Biochemist: The target is the molybdopterin synthase sulfur carrier subunit from Brockia lithotrophica: MSASSVRVRLFSAVAERVGAREVEVPYREGITVGEIRSALAERYPEARDLWEVSAFAVDEAYASDEDPVSPGSLVAVIPPVSGG

The starting antibody Fv, numbered sequentially along each chain, is: VH: DVQLQESGPSLVKPSQTLSLTCSVTGDSVDKNQWSWIRKFPGNRLEYMGFVNEEGLKVYNPSLKSRISITRDTSKNQYYLDLNSVTTEDTATYYCANDNYLYWGQGTLVTVSA VL: DIVLTQSPATLSVTPGNSVSLSCRASQSVGDYLHWYQQKSHESPRLLIKYANQLHSGIPSRFSGSGSGTDFTLSINSVETEDFGMYFCQQSKHAQATFGGGTKLEIK

Modelled complex:
Amino acid sequence: MSASSVRVRLFSAVAERVGAREVEVPYREGITVGEIRSALAERYPEARDLWEVSAFAVDEAYASDEDPVSPGSLVAVIPPVSGG
Amino acid sequence: DVQLQESGPSLVKPSQTLSLTCSVTGDSVDKNQWSWIRKFPGNRLEYMGFVNEEGLKVYNPSLKSRISITRDTSKNQYYLDLNSVTTEDTATYYCANDNYLYWGQGTLVTVSA
Amino acid sequence: DIVLTQSPATLSVTPGNSVSLSCRASQSVGDYLHWYQQKSHESPRLLIKYANQLHSGIPSRFSGSGSGTDFTLSINSVETEDFGMYFCQQSKHAQATFGGGTKLEIK
Repeated sequence: MSASSVRVRLFSAVAERVGAREVEVPYREGITVGEIRSALAERYPEARDLWEVSAFAVDEAYASDEDPVSPGSLVAVIPPVSGG
Repeated sequence: DVQLQESGPSLVKPSQTLSLTCSVTGDSVDKNQWSWIRKFPGNRLEYMGFVNEEGLKVYNPSLKSRISITRDTSKNQYYLDLNSVTTEDTATYYCANDNYLYWGQGTLVTVSA
Repeated sequence: DIVLTQSPATLSVTPGNSVSLSCRASQSVGDYLHWYQQKSHESPRLLIKYANQLHSGIPSRFSGSGSGTDFTLSINSVETEDFGMYFCQQSKHAQATFGGGTKLEIK
């Protein structure tokens, strides 16, 4: 089975800054949510301020940076809700 | 002004599904983020999950196997379904919008045989 | 999860005096910390957002301070309508967590 990628859905300000609603991060065995966050921050510096403050979800559940991600999972990046 | 109101049964038997409705006025459920939060006896609050304007649903991982949050934009309502309840699910359930600025009044649901 | 620990659990005060309520986070939340008041059988009411921003319509006797892990809600010259529960909530992680609350009661 060949190596694959992790699909990452982007929302709101993150999607606008990146110019896409879905991107991919190269998969490697044992990749964590934190590593996906870091890879996105490196590849998409135009949304730099949002990556650190956004929560991540894996398959419709909130996940911590230490959580591993499977190649078939769908990751969502959820930016903070704007405060007034 | 935005108002949220919870409705549904006040008593649910163990192993059944707890189903609640949040009716929203003054805003549209197809915009922004709409959440469910519950308060246990003893005042502990637990965030349960949300549905947002694009239909994304994200849940507390402790509830993932049992929870569903859905919406009906034509009725301007969103819903909580919590399957396989036990007495530990007895709580006051609140619906709330973005940044928890507007909360419903809360509805007590008791899980008891 | 980010754990918020509020202290004291109960605070007794004579109206007219001032009090401070503490919220401590298990890891830094920056300024993403909010304060709510909740009276019996009512929904929570937002008081302070982003550590120190007074929400519209909230009396100026309420103020917030702190950043990172240590936060304080201050009530200057407590009024009888202020008695009830106070919760902190963090939004650094979109999965909100709440403190256990401080009960403010009449001395």

How does it sit?

Structural biologist: Every structure and outcome here is a computed prediction rather than a measurement. VH CDR-H2 covers target F11, I78 and the stretch from A57 to Y62, which VL CDR-L3 also touches. VH CDR-H3 and VL CDR-L2 meet the target's tail, V81 to G84.

Biochemist: What about VH F50W with L56V? F50 rests on target Y62 and I78, L56 on F11 and A76.

Structural biologist: The predicted effect is negative. W50 hydrogen-bonds to Y62, but V56 loses A76, and VH E54 stops packing against F11. Valine may be too short for this hydrophobic patch.

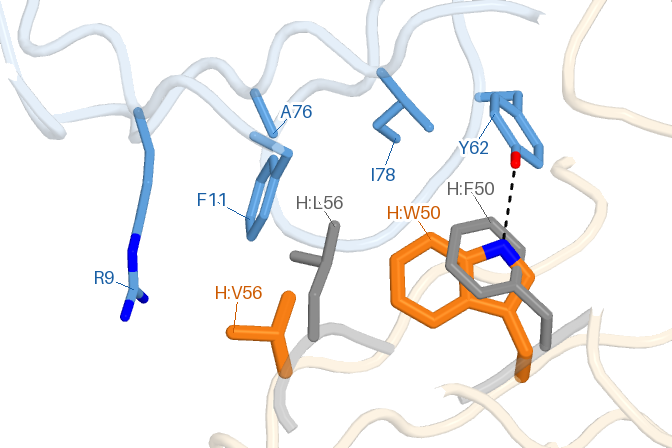
VH L56V and F50W near target F11, Y62, A76 and I78, with old side chains gray, new ones orange and target residues blue. The close-ups each come from a single predicted structure, whose polar contacts are dashed; only those that persist from model to model count as bonds in the text.

Biochemist: And VH Y59N with VL K92N? Y59 pairs its backbone with target E60 and Y62, while K92 grazes V53.

Structural biologist: Strongly negative in the prediction. No reliable pose emerges, so there are no contacts to explain why.

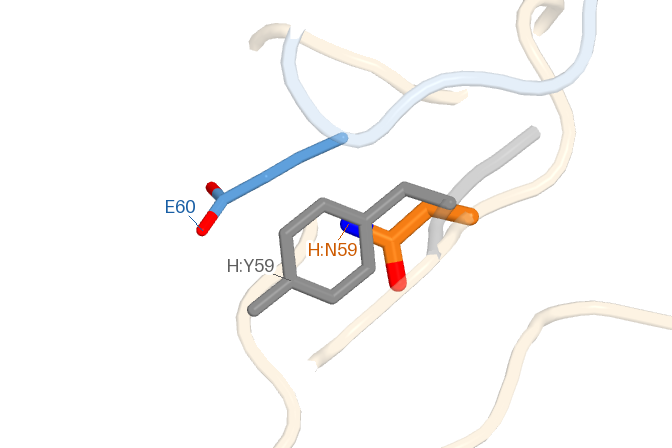
VH Y59N beside target E60.

Biochemist: Suppose VH Y59K comes with V58Y, replacing a valine nestled among target A57, A61, Y62 and I78.

Structural biologist: Again the predicted effect is strongly negative, and the placement is uncertain. Tyrosine may crowd that niche, or replacing Y59 may disturb the backbone pairing.

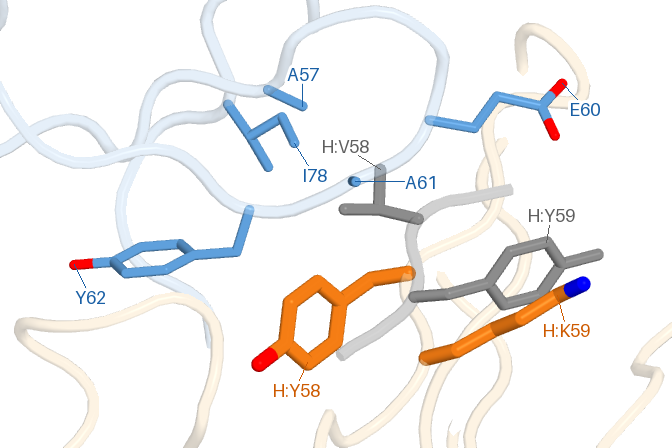
VH V58Y and Y59K with target A57, E60, A61, Y62 and I78.

Biochemist: How do VL G30R and H93R fare? G30 has no consistent contact, and H93 lies against target A55 and Y62.

Structural biologist: Their predicted effect is strongly positive, making this the running best. R30 touches target V53, and VL Y32 gains P80. R93 forms a salt bridge with D65 and a backbone hydrogen bond with V53, despite lying near positively charged R37. Arginine's reach to that acid probably helps, though the two mutations share the credit.

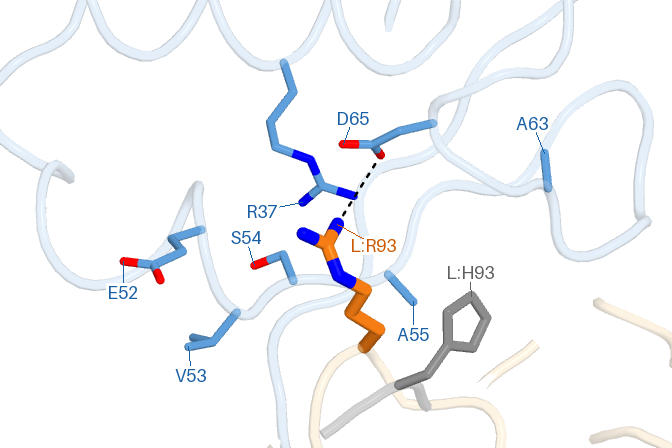
VL H93R among target R37, V53, S54 and D65.

Biochemist: On that background, what about VH E54T and VL Y32M? E54 touches target F11 and forms a salt bridge with R21; Y32 lies on V53 and P80.

Structural biologist: The effect is predicted to be negative. T54 keeps F11 but has no charge to pair with R21, and M32 makes no lasting contact. Either loss could be responsible.

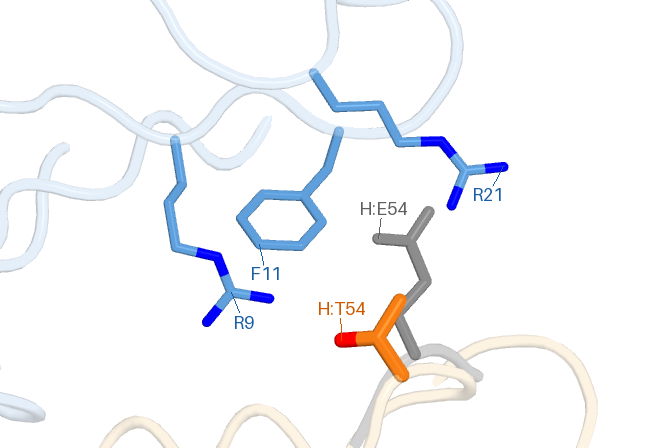
VH E54T near target F11 and R21.

Biochemist: What of VH K57F and D98I? K57 only brushes target E60, and D98 sits against V81.

Structural biologist: They have a large negative predicted effect. The new residues touch much the same places, yet VL Y32 loses its packing with target V53, and VL R93 its backbone bond there. The local contacts don't explain that shift.

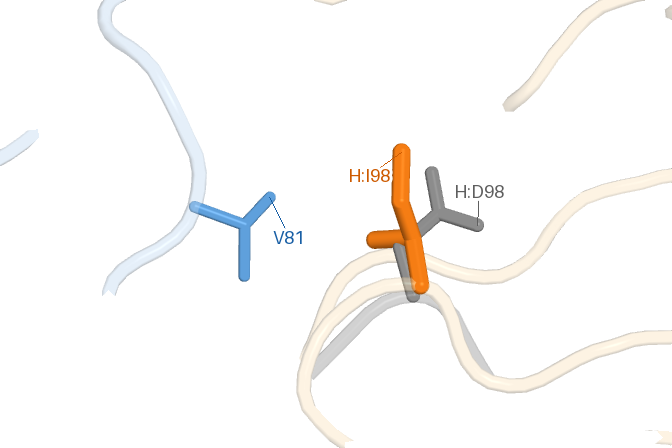
VH D98I beside target V81.

Biochemist: Take VH L56I with VL Y32H, changing the leucine on target F11 and A76 and the tyrosine on V53 and P80.

Structural biologist: The prediction is strongly negative. I56 misses A76, as valine did, and H32 loses both partners. Leucine's shape and a larger, less polar ring at VL 32 may fit these nonpolar surfaces better.

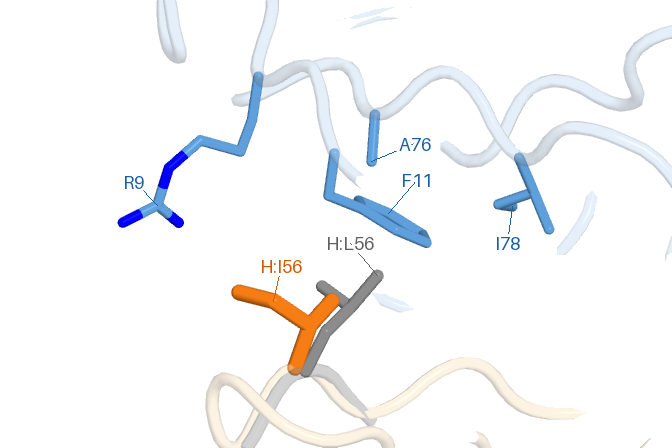
VH L56I with target F11, A76 and I78.

Biochemist: And VH N52L with K57H? The old residues just skim target F11 and E60, respectively.

Structural biologist: Here the predicted effect is strongly negative. H57 hydrogen-bonds to E60, but VH E54, L56 and V58 lose target F11, A76 and I78, respectively. Perhaps N52 helps shape the loop that presents them.

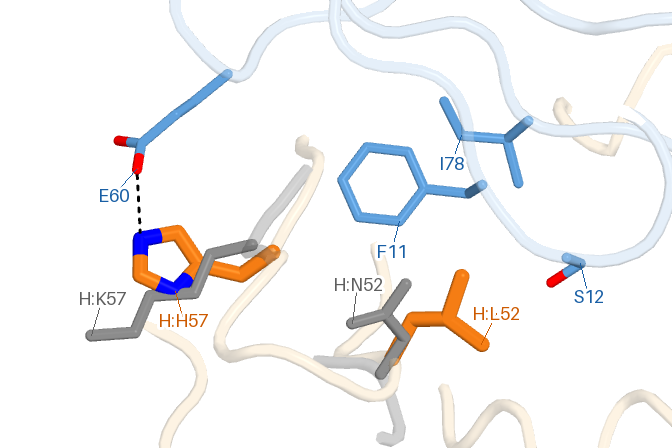
VH N52L and K57H near target F11, S12, E60 and I78.

Biochemist: What if that asparagine changes through VH N52S, while VL Y32F trims the hydroxyl from the ring on target V53 and P80?

Structural biologist: The predicted effect is large and negative. Neither new residue holds a contact, and VL R93 loses its bonds to target V53 and D65. This fits a structural role for N52 without isolating it.

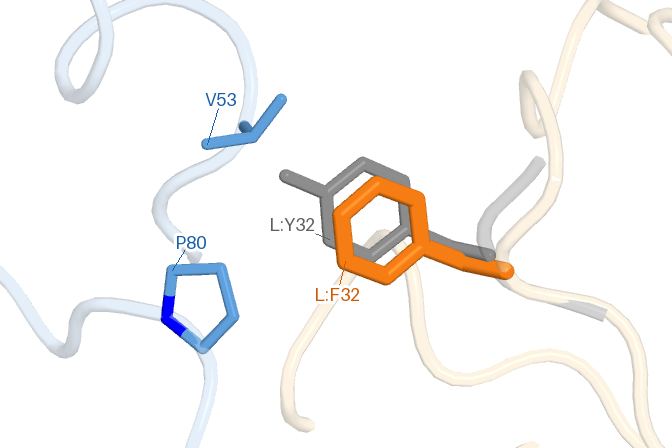
VL Y32F near target V53 and P80.

Biochemist: How about VH E53S with V58Y? E53 is marginally in contact with target S12, and V58 fills its niche beside Y62.

Structural biologist: Strongly negative, by prediction. Both variants carrying V58Y lack a dependable pose, which suggests the niche is too small for tyrosine.

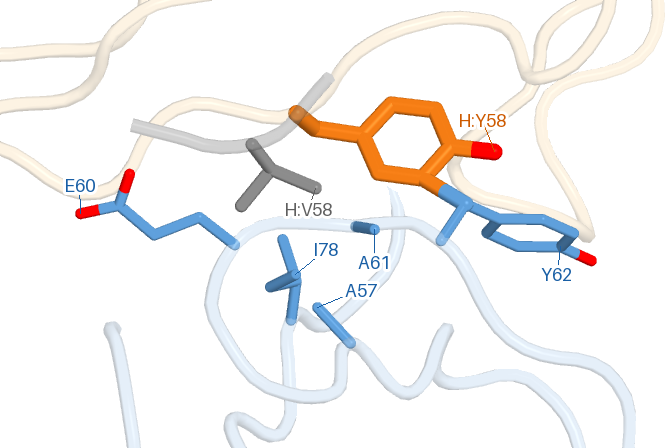
VH V58Y among target A57, A61, Y62 and I78.

Biochemist: Consider VL Y32F with Q95L. Y32 covers target V53 and P80, and Q95 leans on Y62.

Structural biologist: The predicted effect is positive, and both mutations join the running best. F32 keeps both partners here, so the hydroxyl seems dispensable in this combination. L95 still meets Y62, whose aromatic ring may prefer a hydrophobic neighbour.

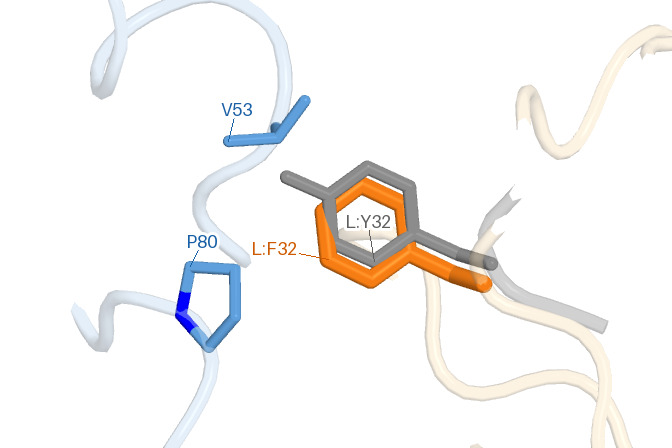
VL Y32F against target V53 and P80.

Biochemist: And VL K92Y with A96P? K92 now touches target V53 and forms a salt bridge with E52; A96 has no regular partner.

Structural biologist: This pair has a positive predicted effect and is carried forward. Y92 hydrogen-bonds to E52 while keeping V53, and P96 adds packing against target Y62. Proline may also stiffen the loop.

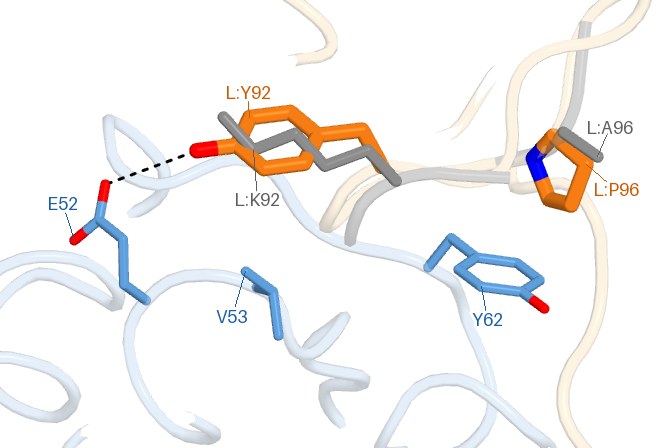
VL K92Y and A96P with target E52, V53 and Y62.

Biochemist: What about VL Y50W and R93K? Y50 hydrogen-bonds to the target's V81 backbone. R93 now pairs with both E52 and D65, and bonds to the V53 backbone.

Structural biologist: The predicted effect is roughly neutral, so the running best stands. W50 trades its hydrogen bond for packing on target S82. K93 loses D65 but keeps E52 and V53, which may be enough.

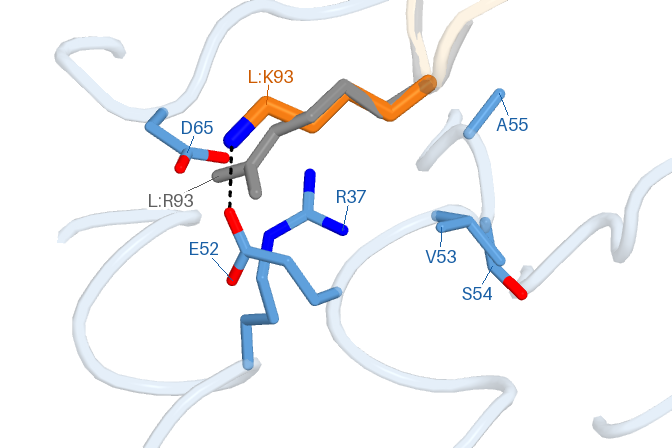
VL R93K among target R37, E52, V53 and D65.

Biochemist: And VL Y92R with P96Y, replacing the tyrosine on target E52 and V53 and the proline on Y62?

Structural biologist: That gives a strongly negative predicted effect. R92 makes a salt bridge with E52 but leaves V53, Y96 finds no stable contact, and VL F32 loses target P80. The charge pair apparently cannot offset the lost packing.

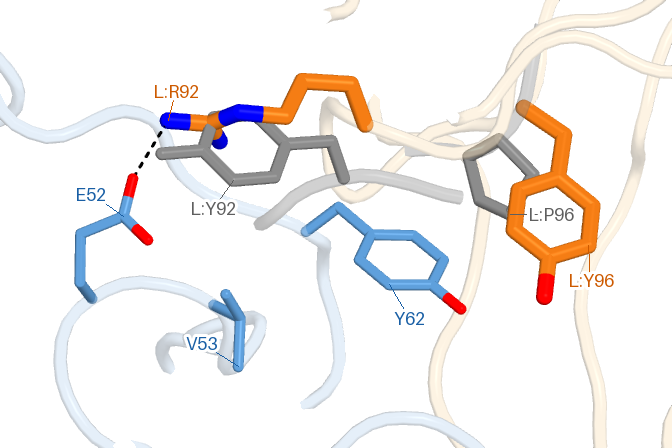
VL Y92R and P96Y near target E52, V53 and Y62.

Biochemist: What happens with VH K57V and Y100K? K57 grazes target E60, while Y100 lies along G83 and G84.

Structural biologist: The predicted effect is about neutral, and neither is kept. V57 packs against E60, and K100 lets go of the tail. Either those glycine contacts matter little or the changes cancel.

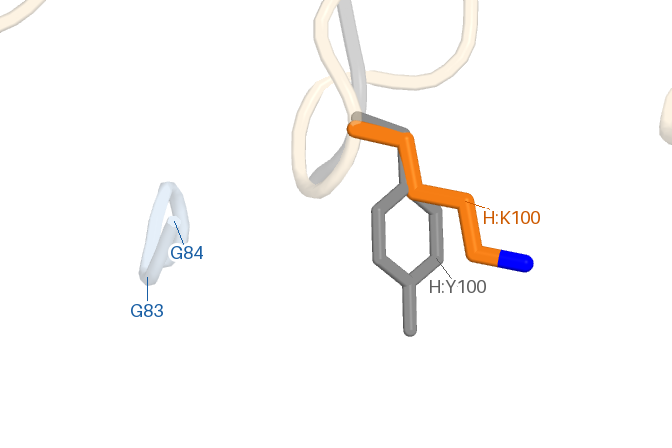
VH Y100K beside target G83 and G84.

Biochemist: Which design is best overall?

Structural biologist: The one with VL G30R, Y32F, K92Y, H93R, Q95L and A96P, and VH unchanged. It is predicted to be far better than the start, with a confidently modelled interface: VH: DVQLQESGPSLVKPSQTLSLTCSVTGDSVDKNQWSWIRKFPGNRLEYMGFVNEEGLKVYNPSLKSRISITRDTSKNQYYLDLNSVTTEDTATYYCANDNYLYWGQGTLVTVSA VL: DIVLTQSPATLSVTPGNSVSLSCRASQSVRDFLHWYQQKSHESPRLLIKYANQLHSGIPSRFSGSGSGTDFTLSINSVETEDFGMYFCQQSYRALPTFGGGTKLEIK

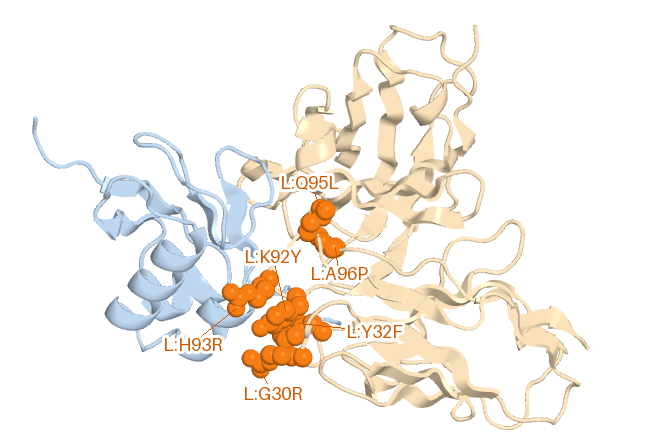
The final complex, with the target pale blue, the binder pale orange and the changed side chains as orange spheres.

Biochemist: So what does this target want?

Structural biologist: The predictions favor hydrophobic packing around target Y62, from VH F50 and V58 and VL L95 and P96. They favor aromatic rings at VL 32 and 92 over target V53, and a long positive side chain at VL 93 reaching target E52 or D65. In VH, they favor keeping leucine at 56 for target F11 and A76, glutamate at 54 for R21, and Y59 with its backbone pairing.

They argue against bulk at VH 58, replacing VH N52 or D98, methionine or histidine at VL 32, and trading CDR-L3 packing for a salt bridge. Since every mutation came paired with another, these single-position preferences remain inferences.